# Substitutions in a nanobody against an NlpC/P60 domain

The target is an NlpC/P60 domain-containing protein from Pseudomonadota.

Target sequence: MSHWAAAYIGLPWATDGEGPDSFHCWALVRHVQRERFGRDLPAVPNPDALLAIARGFRDHQERQRWDLVDHPVEGDGVLMRQARYPVHAGVWIAVDGGRVLHVVRDKGVVAQSLSSLAVHGWRIEGFYRFIGDRP

Starting nanobody, numbered sequentially along the chain: QVKLQQSGGGLVQPGGSLRLSCAASESIFGINVMGWYRQAPGNQRELVATIDSDGDTAYADSVKGRFTISRDNAKNTVYLQMNNLEPGDTAVYYCNLIRYDRGRGQKDYWGQGTQVTVSS

All structures and binding effects here come from computation, not experiment.

## Tyr100Gln

Tyr100Gln, in CDR3, leaves predicted binding about the same, so the starting design remains the parent sequence. The tyrosine lies against target Asp70, Gly126 and Phe127, whereas glutamine keeps only Phe127. New CDR2 contacts, including a hydrogen bond from binder Asp52 to the target's Ser115 backbone, may compensate.

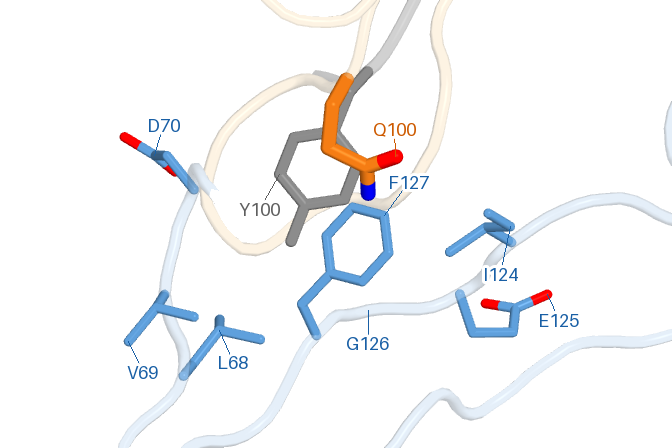
Tyr100Gln, with the old side chain gray, the new one orange and target residues, including Asp70, Gly126 and Phe127, blue. Each close-up shows one of several predicted models, with close polar atoms joined by dashes; the discussion ignores those that don't recur across predictions.

## Ile98Asn + Tyr100Arg + Asp108Gly

This triple CDR3 mutant is predicted to bind far worse. It removes the Tyr100 ring and two contacts with target Arg123: packing from Ile98 and a salt bridge from Asp108. No reliable complex emerges, and the loss cannot be assigned to one substitution.

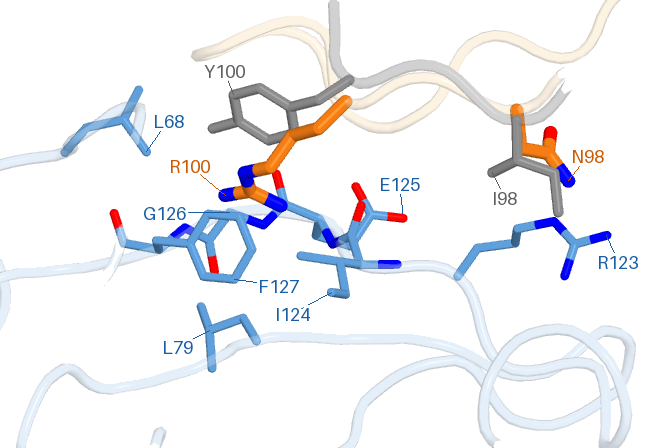
Ile98Asn and Tyr100Arg, overlaid on the parent's pose near target Arg123, Gly126 and Phe127.

## Asp108Trp

With Asp108Trp alone, the modelled interaction gets much weaker. Tryptophan cannot replace the aspartate's salt bridge to target Arg123, and its bulk may be hard to accommodate, although the mutant's placement is too uncertain to show this.

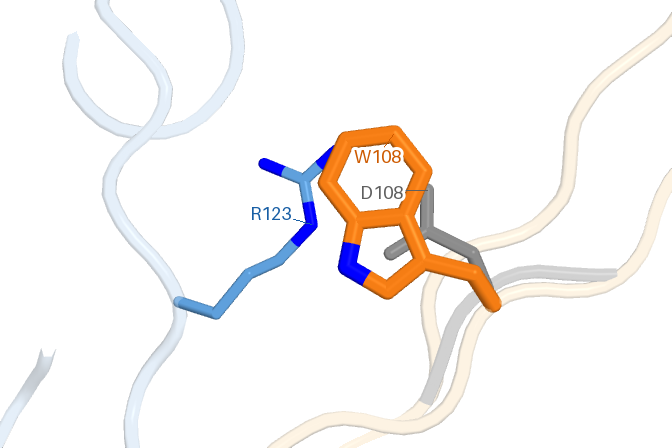
Asp108Trp, superimposed on the parent's pose beside target Arg123.

## Asp54Leu + Gln106Phe + Asp108Tyr

Together these substitutions are far inferior by the score. In the parent sequence, CDR2's Asp54 only grazes target Gly97, while CDR3's Gln106 rests on target Arg123 and Ile124 and hydrogen-bonds to the Ile124 backbone through both its backbone and side chain. Phenylalanine cannot make that side-chain bond, and Tyr108 gives up the salt bridge. Either loss could matter, but there is no dependable structure to consult.

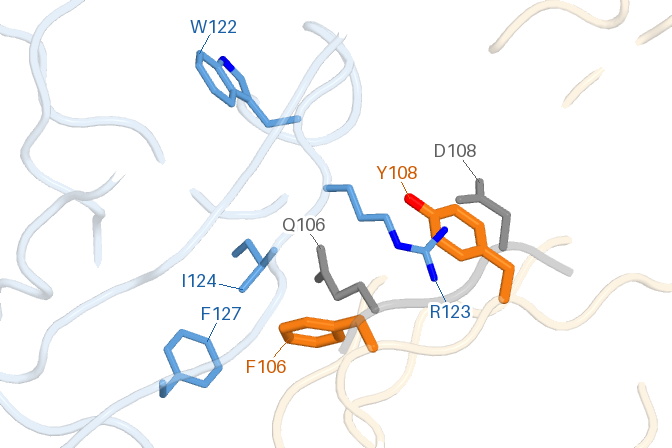
Gln106Phe and Asp108Tyr with target Trp122, Arg123, Ile124 and Phe127.

## Asp108His

Asp108His scores about level with the parent sequence and is not kept. The salt bridge to target Arg123 becomes a hydrogen bond. Binder Ile98 loses touch with that arginine, while CDR2 gains packing against target Gly97, Ser113 and Ser115. A negative charge at position 108 therefore appears dispensable.

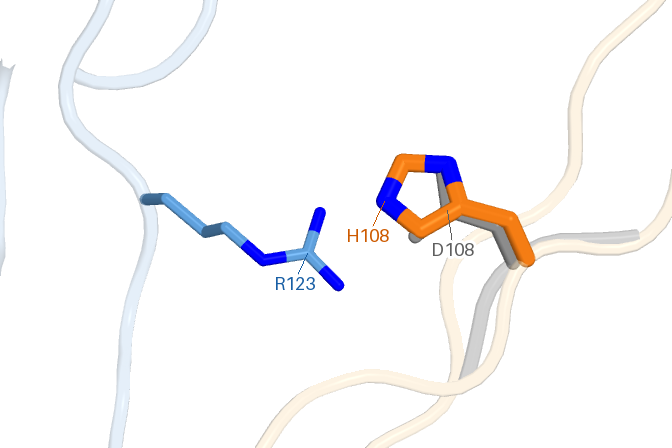
Asp108His beside target Arg123, with the parent laid onto the mutant's pose.

## Thr50Arg

Predicted binding is much worse with Thr50Arg in CDR2. The small threonine sits against target Val119, a hydrophobic helix residue. A long, charged arginine plausibly fits poorly there, and the mutant finds no convincing position on the target.

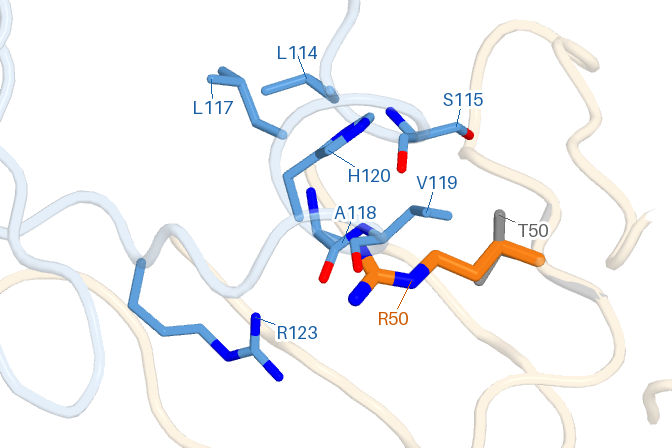
Thr50Arg, overlaid on the parent's pose near target Ser115, Ala118 and Val119.

## Asp108Glu

The modelled interaction gets weaker with Asp108Glu. The salt bridge to target Arg123 survives and contacts are added elsewhere, so the contacts do not explain the decline. The longer, more flexible side chain may carry a cost; keeping the charge is evidently not enough.

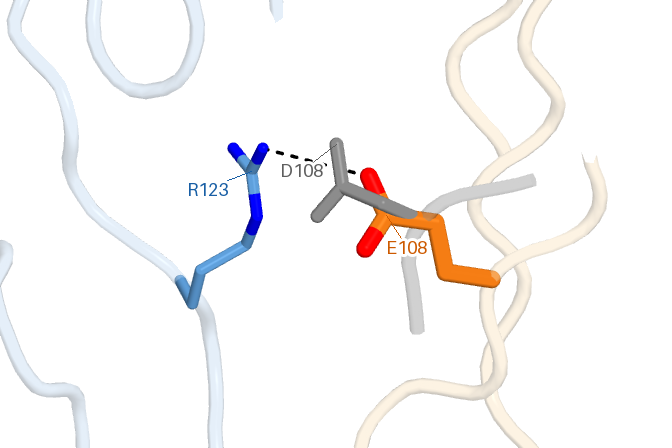
Asp108Glu next to target Arg123.

## Gly30Val + Val33Thr + Ile51Met

By the score, this CDR1 and CDR2 mutant is far inferior. Binder Val33 originally packs against target Leu114, while Gly30 and Ile51 only skim target His71 and Ser115, respectively. Threonine brings a hydroxyl to a hydrophobic contact, and the other substitutions could alter loop shape. Without a trustworthy complex, these remain possibilities.

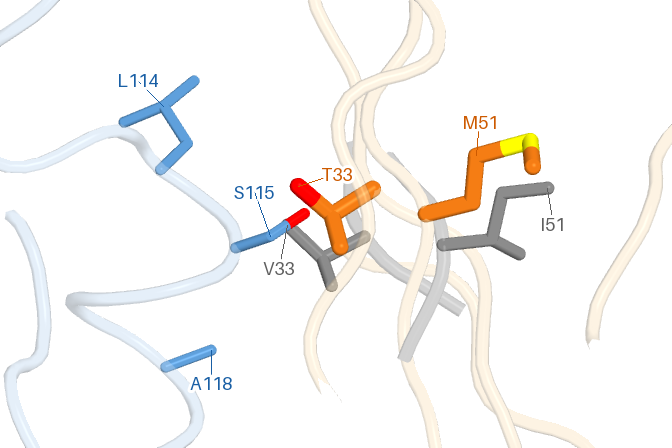
Val33Thr and Ile51Met with target Leu114, Ser115 and Ala118.

## Ile31Trp

The CDR1 mutant Ile31Trp is predicted to bind much worse. Isoleucine nestles among target Pro72, Leu114 and Phe127. Tryptophan is also hydrophobic, so size or shape is the likely problem, though its own contacts cannot be reliably modelled.

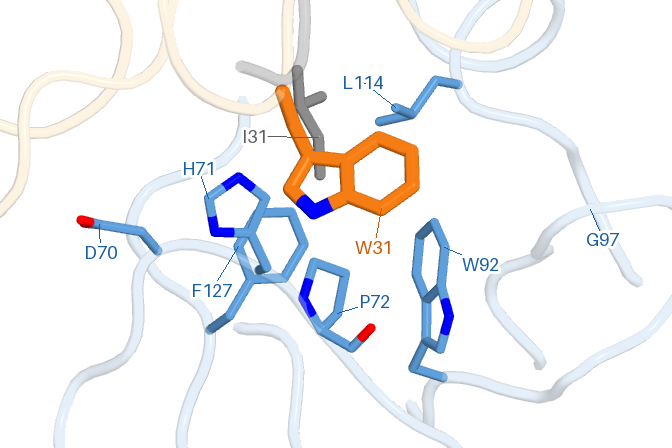
Ile31Trp among target residues including Pro72, Leu114 and Phe127.

## Asp52Lys + Tyr100Ala + Gly103Pro

These three substitutions make the modelled interaction far weaker. Lys52 reverses a CDR2 charge beside target Leu114, Ala100 removes the ring that meets target Phe127, and Pro103 constrains CDR3 where glycine brushed target Leu68. The resulting arrangement is uncertain, and the effects cannot be separated.

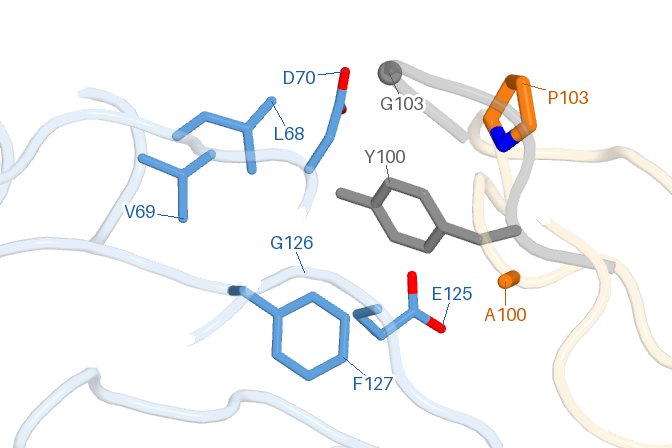
Tyr100Ala and Gly103Pro, placed on the parent's pose near target Leu68, Asp70 and Phe127.

## Arg102Lys

Arg102Lys, in CDR3, is predicted to bind better and becomes the parent sequence. Arginine packs against target Asp70 and forms a salt bridge with it. Lysine loses the bridge but lies along target Leu68, Val69 and Asp70, and binder Thr50 gains contact with target Ser115. The broader packing may outweigh the lost ion pair.

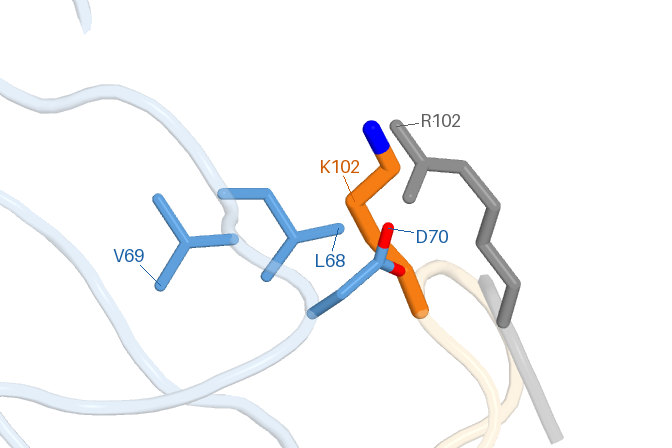
Arg102Lys with target Leu68, Val69 and Asp70.

## Lys102Phe

Against the new parent sequence, Lys102Phe is inferior by the score. The ring hardly reaches target Asp70 and abandons Leu68 and Val69. Binder Tyr100 also loses its packing on target Asp70 and a hydrogen bond to the Val69 backbone. A new salt bridge from binder Asp56 to target Arg99 apparently does not make up the difference.

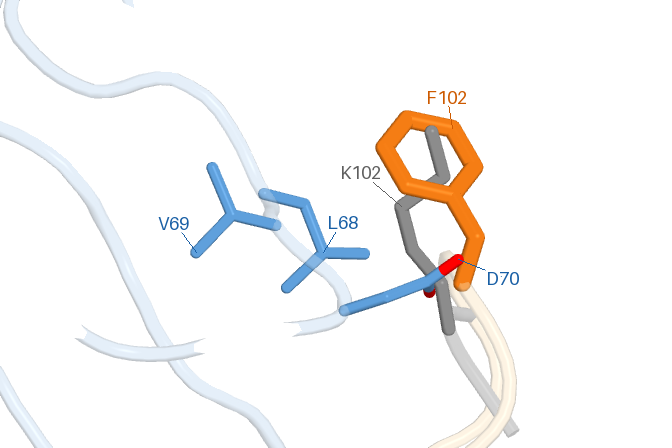
Lys102Phe beside target Leu68, Val69 and Asp70.

## Ile98Asp + Gly105Val + Asp108Gln

The modelled interaction gets much weaker in this CDR3 mutant. The hydrophobic Ile98 and charged Asp108, both partners of target Arg123, are replaced, and valine adds bulk where glycine lightly touched target Ile124 and Glu125. Moving the acid to position 98 does not rescue this combination, which has no well-defined binding mode.

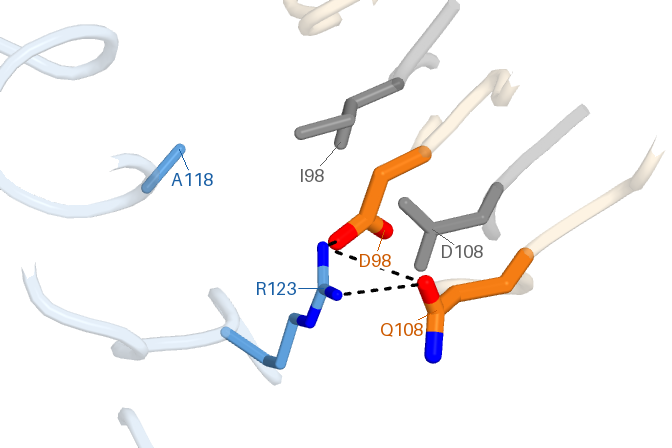
Ile98Asp and Asp108Gln with target Ala118 and Arg123.

## Lys102Gln

Lys102Gln is predicted to bind worse, so lysine stays. Glutamine keeps contact with target Asp70 but not Leu68 or Val69, and binder Tyr100 again loses its hold on target Val69 and Asp70. As with phenylalanine, reduced contact along this stretch may explain the decline.

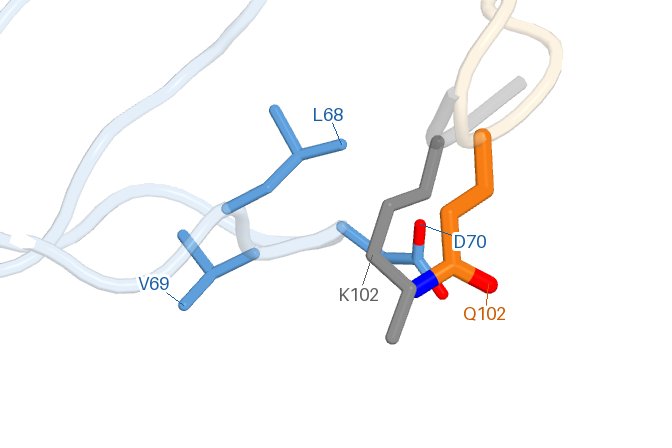
Lys102Gln near target Leu68, Val69 and Asp70.

## Phe29Ser

With Phe29Ser in CDR1, the modelled interaction gets weaker. Neither residue makes steady contact with the target, yet binder Ile98 releases target Arg123 and binder Tyr100 releases target Val69 and Asp70. The effect is presumably indirect, perhaps because phenylalanine supports the shape of CDR1.

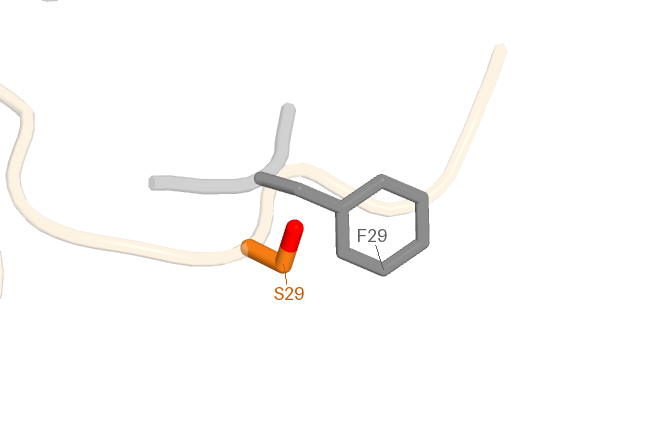
Phe29Ser, with no target residue near enough to draw.

## Asp54Tyr + Asp56Leu + Lys102Asn

This triple mutant is superior by the score, and all three substitutions are kept. Where Asp54 only grazed target Gly97, tyrosine packs against target Trp92, Gly97 and Gly98. Leu56 trades the aspartate's side-chain hydrogen bonds to target Ser113 and Ser115 for packing on Asp96 and Ser113, while preserving its backbone bond to Ser115. Binder Asp52 gains a hydrogen bond to that serine's backbone.

Asn102, however, scarcely meets target Asp70, and binder Tyr100 exchanges target Val69 and Asp70 for Leu114. Similar losses accompany the inferior Phe102 and Gln102 mutants, so the gain plausibly comes from CDR2, through added packing and less negative charge near target Asp96. No mutant isolates any of the three.

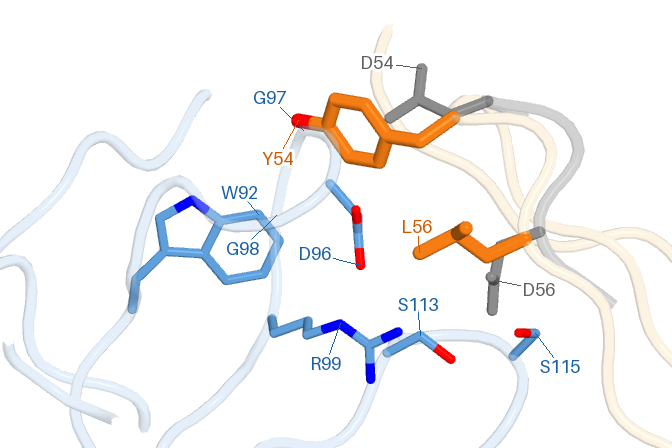
Asp54Tyr and Asp56Leu with target residues including Trp92, Asp96, Gly97, Ser113 and Ser115.

## Asp54Tyr + Asp56Leu + Arg102Asn relative to the start

The best design overall carries these three substitutions and is predicted to bind far better than the starting nanobody, with a confidently modelled interface.

Final sequence: QVKLQQSGGGLVQPGGSLRLSCAASESIFGINVMGWYRQAPGNQRELVATIDSYGLTAYADSVKGRFTISRDNAKNTVYLQMNNLEPGDTAVYYCNLIRYDNGRGQKDYWGQGTQVTVSS

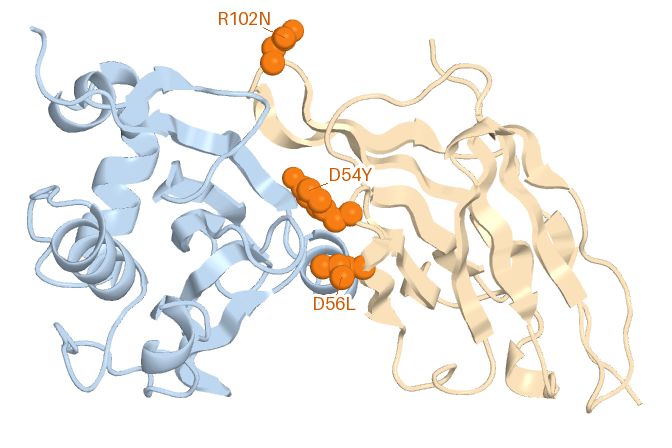
The final complex, with the target pale blue, the binder pale orange and the side chains of Asp54Tyr, Asp56Leu and Arg102Asn as orange spheres.

The predictions favor a binder that covers the target's hydrophobic Pro72, Leu114, Val119 and Phe127 with modestly sized side chains: Ile31, Val33, framework Leu47, Thr50 and Ala58. Binder Tyr100 joins this surface, although glutamine is tolerated in the starting background. In CDR2, the favored combination has aromatic Tyr54 and aliphatic Leu56 against the target's Asp96 to Gly98 loop, with binder positions 50, 52 and 56 hydrogen-bonding to target Ser115.

In CDR3, the best model pairs the backbones of Gly105 and Gln106 with the target strand at Glu125 and Ile124. Position 108 does best with a compact polar partner for target Arg123, either aspartate or histidine. Lysine leads the single substitutions at 102, but the best design does without its contacts.

The predictions disfavor tryptophan at binder position 31 or 108, arginine at 50, glutamate at 108, and serine in place of Phe29, even though that residue makes no steady contact with the target.